# Fitting a minibinder to the surface of a VapC toxin

How can a small helical protein cover exposed hydrophobic side chains while satisfying the charges beside them? That is the problem posed by this site on a VapC family toxin, from a type II toxin-antitoxin system of Terriglobia. A target helix displays leucine, isoleucine and proline alongside arginine and glutamate, and the flanking loops offer backbone hydrogen bonds.

Target sequence: MLSGYLLDTHVVLTSVHQSVKLPSAIRAAIERGPNVISVISYWEVMIKSMKGKLDVGDPRIWWPETLLSLSATPLPILPSQVERLHNLPRIHADPFDRLLIAQAIAEKLTLLTWDSEILKYAPDRFSVVH

Starting binder sequence: NTLERYEAIFNAFMEIFVQALENGEIDDEKTYKRGMKVLNKMLDKLVKKFGADKTLEMLEKYKDIIKDDELYEKFKGLIKARKN

In silico complex, binder last:
Amino acid sequence: MLSGYLLDTHVVLTSVHQSVKLPSAIRAAIERGPNVISVISYWEVMIKSMKGKLDVGDPRIWWPETLLSLSATPLPILPSQVERLHNLPRIHADPFDRLLIAQAIAEKLTLLTWDSEILKYAPDRFSVVH
Amino acid sequence: NTLERYEAIFNAFMEIFVQALENGEIDDEKTYKRGMKVLNKMLDKLVKKFGADKTLEMLEKYKDIIKDDELYEKFKGLIKARKN
């Protein structure tokens, strides 16, 4: 069973590209670990890179490079995680965020995020550090 | 736990970058050099944490997956070069 911190996509990108901008609680959690990065974040980065909205170079190299940089376990998408979406309130529309929350619940991981929309779901449903 | 994490990172690299390289999908020098830099950093960490022999065991799981024998031997040689 995985344990540790699931990083939302913005936390991942900030950690590897602009680490000085990390909130102190999130930086401390990442340093303590263990860290988990979802294939959902790879998917989001791939889409944004293909649209020219994010420059990470080739995302296919960015992904393993980022995992290595943060000493992070990659987390696949599983049906058991997807089914957790059924019980999530419809607070916001971002499907990447909603599935990350579902993964955090299903895998009992602590989500690292400072996204105000994601924080509306916590703390009643999952552990979060912001 | 630590071994499983680094095995997963190694597998991600092999399944994405190495397969793209073998399929001729890496089409520019900058991307190739960046991928090789990541490989070298990864091998440094793996050998430091687990030793060359354990790292060779991880690579051996890809013996039948890496189709280019010269590429496989190149990676094997890179790991062996890090042996003390």

All structures and binding outcomes here are computed, and none comes from an experiment. Each mutant is made from, and compared with, the best design so far. Residues belong to the binder unless identified as the target's.

## The two contact helices

Problem: What does R5H/A8G/I16S, which shortens three side chains on helix 1, do to binding?

Solution: Predicted affinity is about unchanged, and the starting design stays. His5 keeps arginine's hydrogen bond to the backbone of target Ser71 and adds one to target Thr73, while Ser16 bonds to the backbone of target Arg60. These gains may offset the losses: Gly8 only grazes target Pro74, and Tyr6 gives up its hydrogen bond to target Ser71.

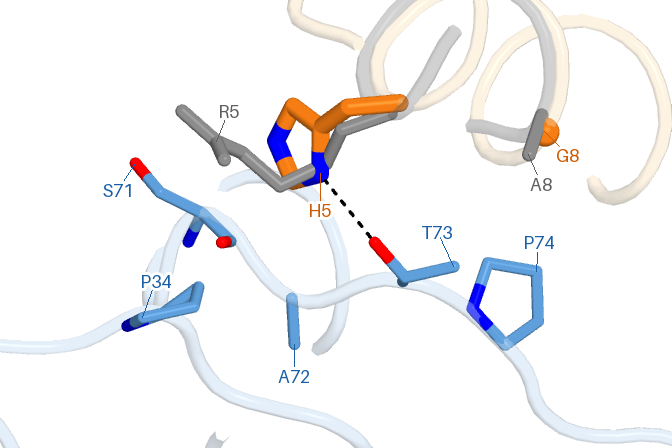
R5H and A8G near target Ser71, Thr73 and Pro74, with old side chains gray, new ones orange and target residues blue. Throughout, dashed lines are the polar contacts of just the one model drawn; the text counts only contacts that most of the models share.

Problem: How does Y6W/A12I/R34Y, spanning helices 1 and 2, fare?

Solution: The modelled interaction gets much weaker, with no reliable binding pose. Tyr6 hydrogen-bonded to target Ser71, while Arg34 bonded to the backbone of target Val56 and formed a salt bridge with target Glu65. Tyrosine cannot supply that charge, although either helix 1 mutation could also contribute.

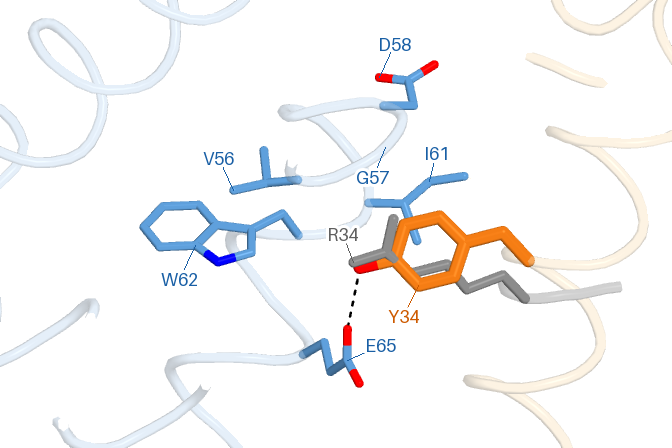
R34Y beside target Val56, Ile61 and Glu65.

Problem: What happens when V38L/M42Y enlarges two side chains on helix 2?

Solution: Predicted affinity decreases sharply, and the binder's placement becomes uncertain. Val38 lay against target Glu65 and Met42 against target Leu68. Extra bulk on successive turns may hold the helix away from the target.

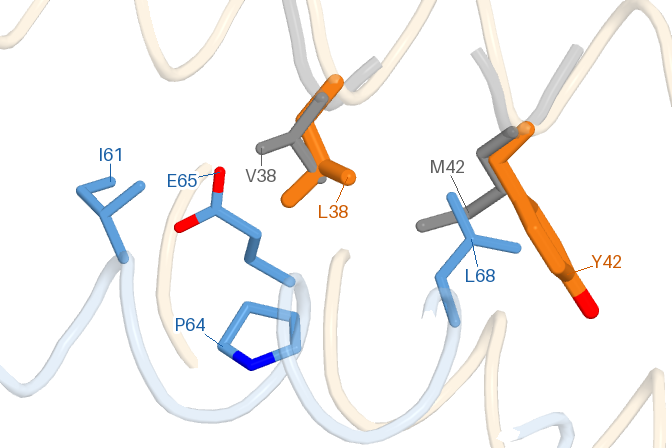
V38L and M42Y opposite target Glu65 and Leu68.

Problem: What follows from F17Y/L46I, one conservative mutation in each contact helix?

Solution: Predicted affinity increases, and both mutations carry forward. Tyr17 rests on target Ile61 as phenylalanine did, position 46 has no steady target contact before or after, and Ile9 loses touch with target Ser71 and Ala72. The contacts do not explain the gain.

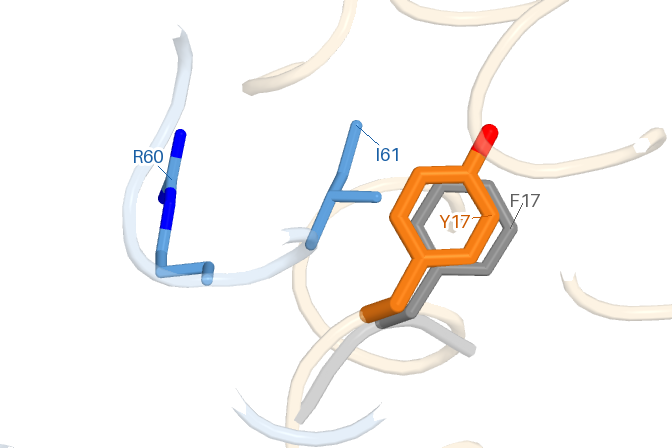
F17Y next to target Arg60 and Ile61.

Problem: How does the binder respond to R5H/A20D/K41Y, which makes its charge more negative?

Solution: The modelled interaction becomes far weaker, leaving no dependable pose. Ala20 sat against target Arg60, and Lys41 only brushed target Leu68. His5 appeared earlier in a neutral mutant, so suspicion falls on its companions. Aspartate may fit poorly in alanine's space, despite the positive charge nearby.

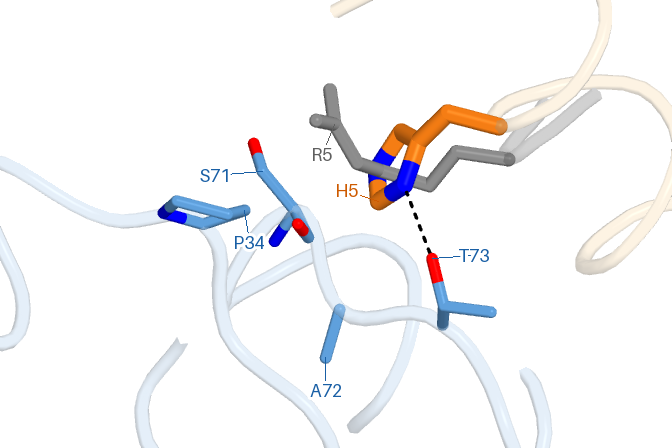
R5H beside target Ser71, Ala72 and Thr73.

Problem: Y17F/M42Y restores phenylalanine on helix 1 and puts a ring on helix 2. What results?

Solution: There is a large decrease in predicted affinity. The two positions still touch target Ile61 and Leu68, respectively, but Tyr6 loses its hydrogen bond to target Ser71, and Thr31 shifts from target Ile61 to target Asp58. A rigid ring at 42 may displace the binder, though the lost hydroxyl at 17 could matter too.

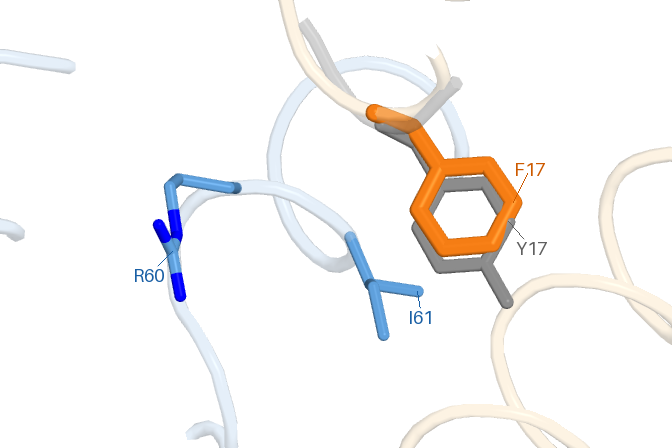
Y17F with target Arg60 and Ile61.

## Helix 1 and the adjoining loop

Problem: What is the effect of A8L/E25L, placing leucines in helix 1 and the loop after it?

Solution: Predicted affinity decreases greatly. Leu8 keeps alanine's contact with target Pro74, but Leu25 hardly reaches target Arg60, with which Glu25 formed a salt bridge. Losing that charge pair is the likeliest cause, although this mutant does not isolate it.

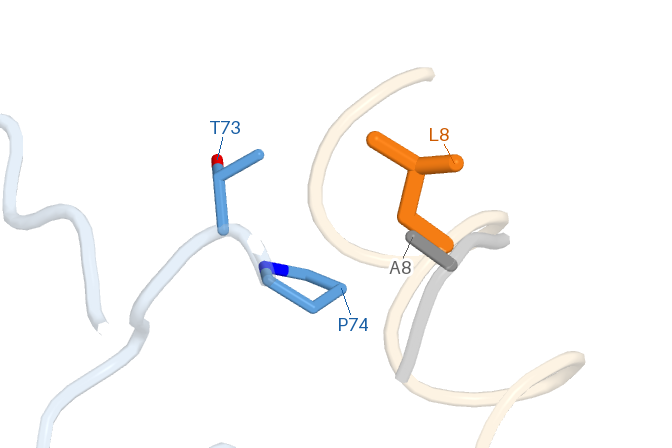
A8L near target Thr73 and Pro74.

Problem: R5S/I9W shrinks one helix 1 side chain and enlarges another a turn away. How does it compare?

Solution: The modelled interaction is much weaker, and no convincing pose emerges. Arg5 bonded to the backbone of target Ser71, and Ile9 nestled against target Leu67 and Leu68. Serine may lack the reach for the first role, and tryptophan may be the wrong shape for the second.

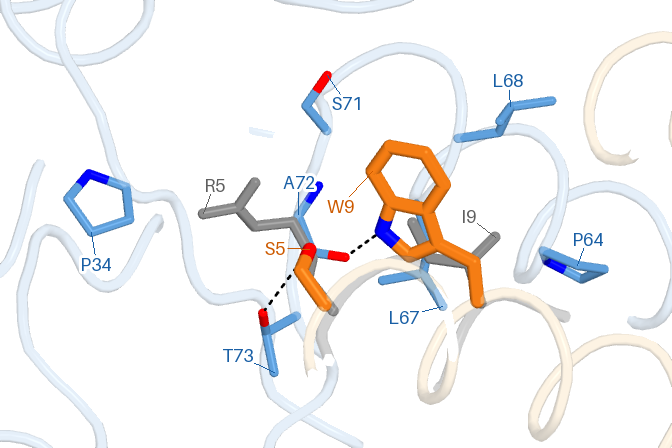
I9W and R5S near target Leu67, Leu68 and Ser71.

Problem: What if Y17V/A20Y moves the tyrosine one turn along helix 1?

Solution: Predicted affinity drops steeply, and the complex cannot be modelled reliably. Tyr17 covered target Ile61, while Ala20 fitted against target Arg60. The exchange plausibly leaves a gap at one position and crowds the other.

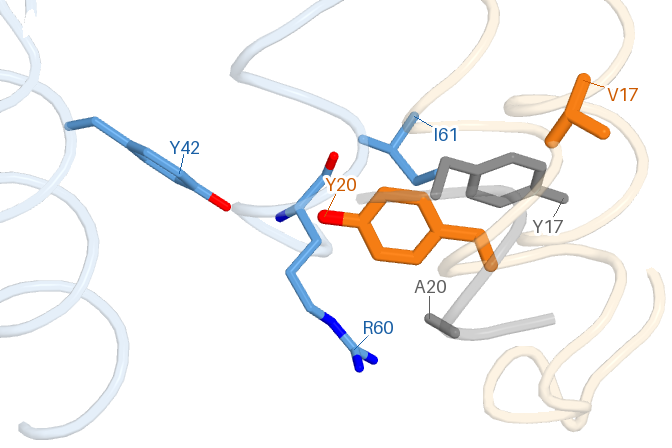
A20Y and Y17V with target Tyr42, Arg60 and Ile61.

## Facing the target helix

Problem: How does R34K/M42Q, which preserves the charge of helix 2, turn out?

Solution: The modelled interaction weakens greatly, with no trustworthy pose. Arg34 engaged both target Val56 and Glu65, which is probably harder for lysine's single amino group than for arginine's broad guanidinium. Glutamine also puts a polar amide where Met42 met hydrophobic target Leu68.

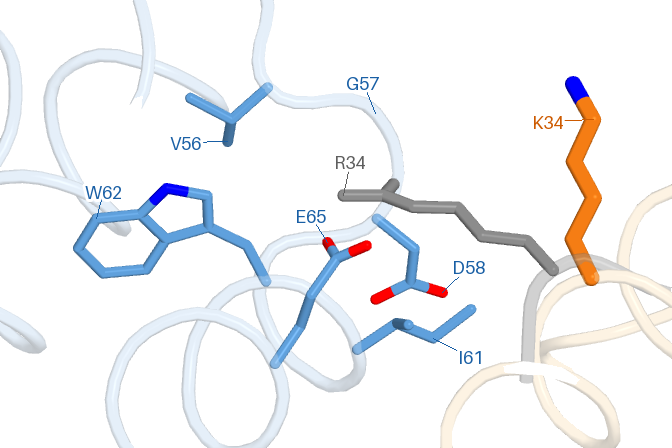
R34K laid onto the earlier design's pose, near target Val56, Ile61 and Glu65.

Problem: What comes of I9S/M42Y, which introduces a hydroxyl on each contact helix?

Solution: Predicted affinity decreases by a wide margin. Ser9 only skims target Leu67 and Leu68, which isoleucine covered, and both Arg5 and Tyr6 lose their hydrogen bonds to target Ser71. Binder Tyr42 still touches target Leu68, yet every mutant carrying it has fared poorly, so serine may not be solely responsible.

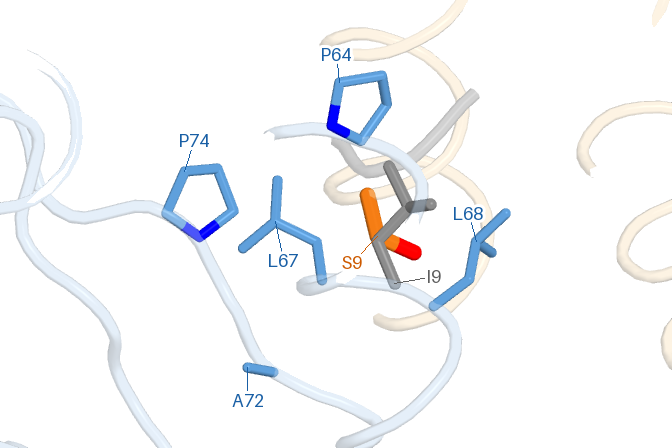
I9S facing target Leu67, Leu68, Ala72 and Pro74.

Problem: I9Y/R34E/G35F adds a ring to each contact helix and reverses a charge. What do you expect?

Solution: The modelled interaction gets far weaker, and the pose is uncertain. Glu34 would likely repel target Glu65, arginine's former partner. The rings may also crowd the spots where Ile9 met the target's leucines and Gly35 lay close to target Ile61.

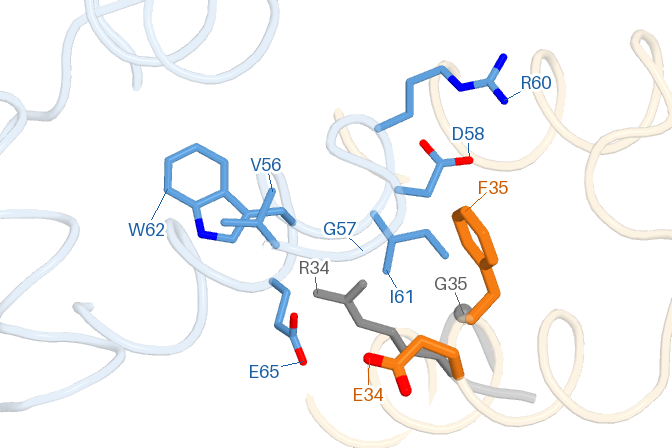
R34E and G35F laid onto the earlier design's pose, near target Ile61 and Glu65.

Problem: Where does T31S/M42L, both on helix 2, leave the design?

Solution: The modelled interaction gets stronger, making this the best design so far. Ser31 retains little of threonine's contact with target Ile61, while Leu42 takes over methionine's contact with target Leu68. Leucine is hydrophobic and less flexible, so it may settle there at less cost, but neither mutation is tested alone.

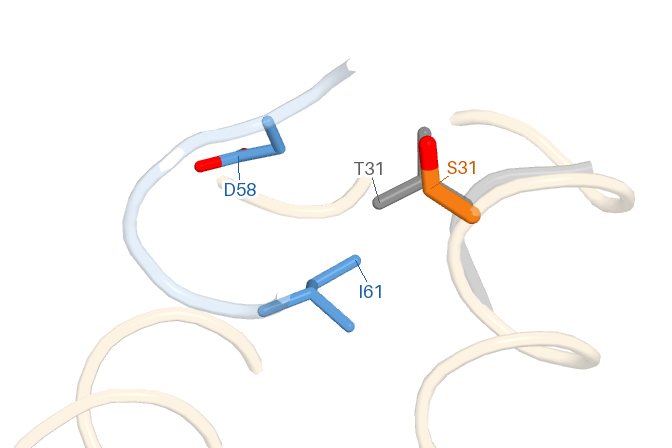
T31S beside target Asp58 and Ile61.

Problem: What does I26N/S31L do in the loop and neighbouring helix 2?

Solution: Predicted affinity falls sharply. Leu31 makes fuller contact with target Ile61 than serine did, but Asn26 loses isoleucine's light touch on target Asp58 and Arg60, and Ala20 parts from target Arg60. Either mutation may disturb this corner, so an added contact need not mean a better fit.

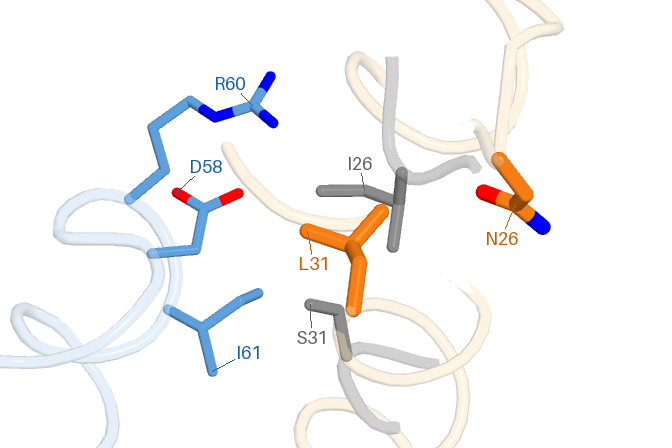
S31L and I26N around target Asp58, Arg60 and Ile61.

## Helix 1 and the target's loop and strand

Problem: How does I9N/F13N, with two asparagines on helix 1, perform?

Solution: A much weaker modelled interaction results, without a well-defined pose. Ile9 covered target Leu67 and Leu68, and Phe13 covered target Pro64. Small polar amides probably shed water at a cost that this hydrophobic surface cannot repay.

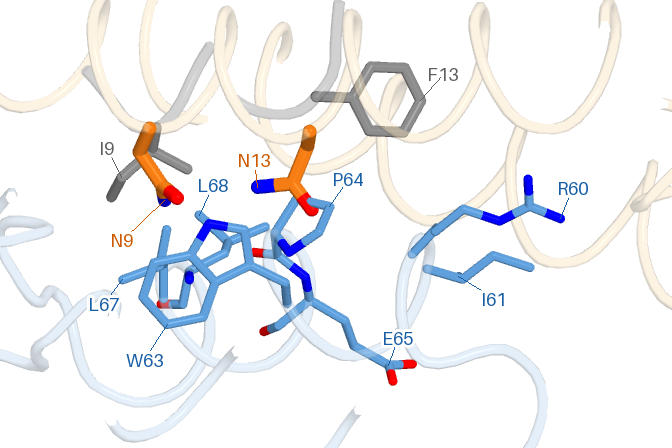
I9N and F13N laid onto the earlier design's pose, opposite target Pro64, Leu67 and Leu68.

Problem: R5Q/E25A/K41P removes charges from helix 1, the loop and helix 2. What is the outcome?

Solution: Predicted affinity decreases heavily, and the binder cannot be placed with confidence. Alanine cannot keep the salt bridge from Glu25 to target Arg60, and glutamine may not reproduce the contacts of Arg5 with target Ser71, Ala72 and Thr73. Proline, lacking a backbone NH, may also distort helix 2.

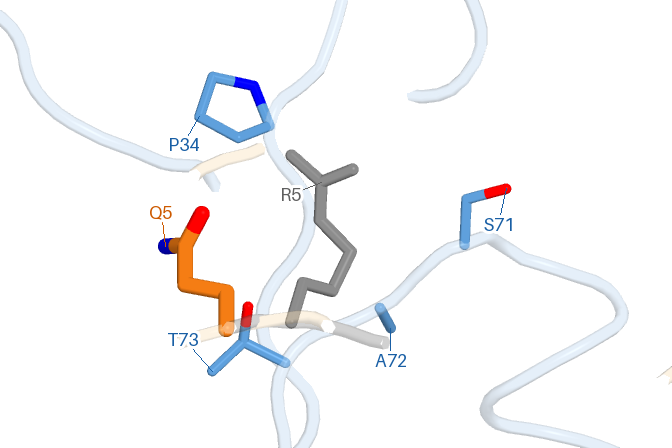
R5Q laid onto the earlier design's pose, beside target Ser71, Ala72 and Thr73.

Problem: What about A12V/L39Y/I65K, spread across helices 1, 2 and 3?

Solution: Predicted affinity increases, and all three mutations are kept. Ala12 scarcely reached target Trp63 and Leu67, whereas Val12 fits against both, plus target Pro64 and Pro74. Tyr6 gains contact with target Leu68, while Ile16 loses target Tyr42. Filling a hydrophobic hollow is a plausible explanation, though positions 39 and 65, without steady target contacts before or after, might act through the fold.

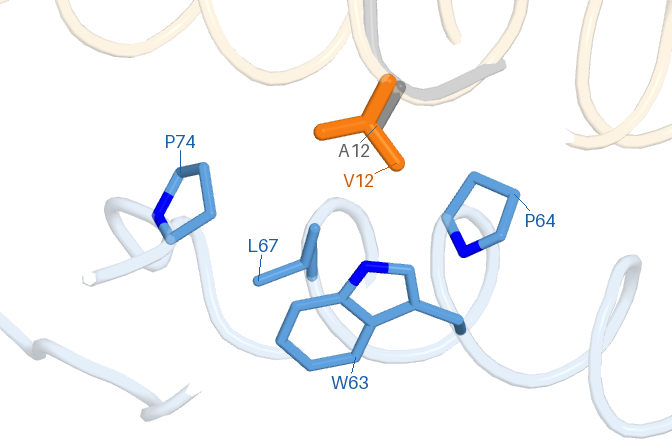
A12V among target Trp63, Pro64, Leu67 and Pro74.

Problem: How does R5P/A20G/L42V, with smaller residues on both contact helices, affect binding?

Solution: The modelled interaction gets much weaker. Pro5 touches target Thr73 but loses arginine's hydrogen bond to target Ser71, and Gly20 gives up alanine's contact with target Arg60. Val42 still meets target Leu68. Proline and glycine may also make helix 1 less stable.

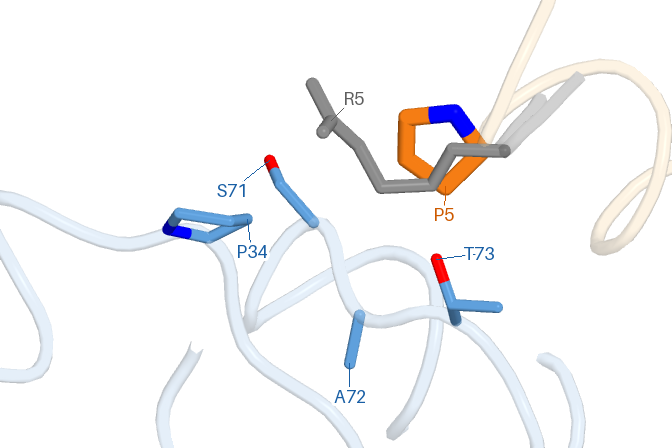
R5P next to target Ser71, Ala72 and Thr73.

## The whole interface

The best design overall carries A12V/F17Y/T31S/L39Y/M42L/L46I/I65K. Its predicted affinity is far higher than that of the starting design, and its interface is modelled with confidence.

Final binder sequence: NTLERYEAIFNVFMEIYVQALENGEIDDEKSYKRGMKVYNKLLDKIVKKFGADKTLEMLEKYKDKIKDDELYEKFKGLIKARKN

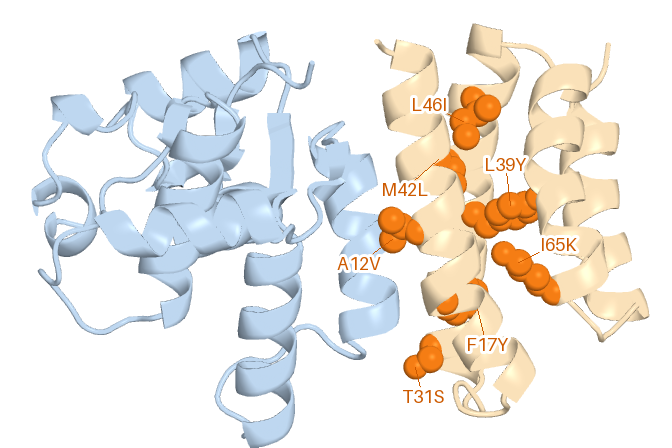
The final complex, with the target pale blue, the binder pale orange and side chains that differ from the start shown as orange spheres.

Because mutations always came in groups, preferences at single positions are inferences. At the centre, the predictions favor hydrophobic side chains of matching size: Ile9 on target Leu67 and Leu68, Val12 among target Trp63, Pro64, Leu67 and Pro74, and Leu42 on target Leu68. Aromatic rings at 13 and 17 cover target Pro64 and Ile61, while small residues suit positions 20 and 31.

Around that centre, they favor keeping the polar anchors: Arg5 and Tyr6 hydrogen-bonded to target Ser71, Glu25 paired with target Arg60, and Arg34 linking target Glu65 with the backbone of target Val56. They disfavor designs with polar or aromatic residues at 9, tyrosine at 42, bulk at 20, either salt bridge removed, or proline in the contact helices.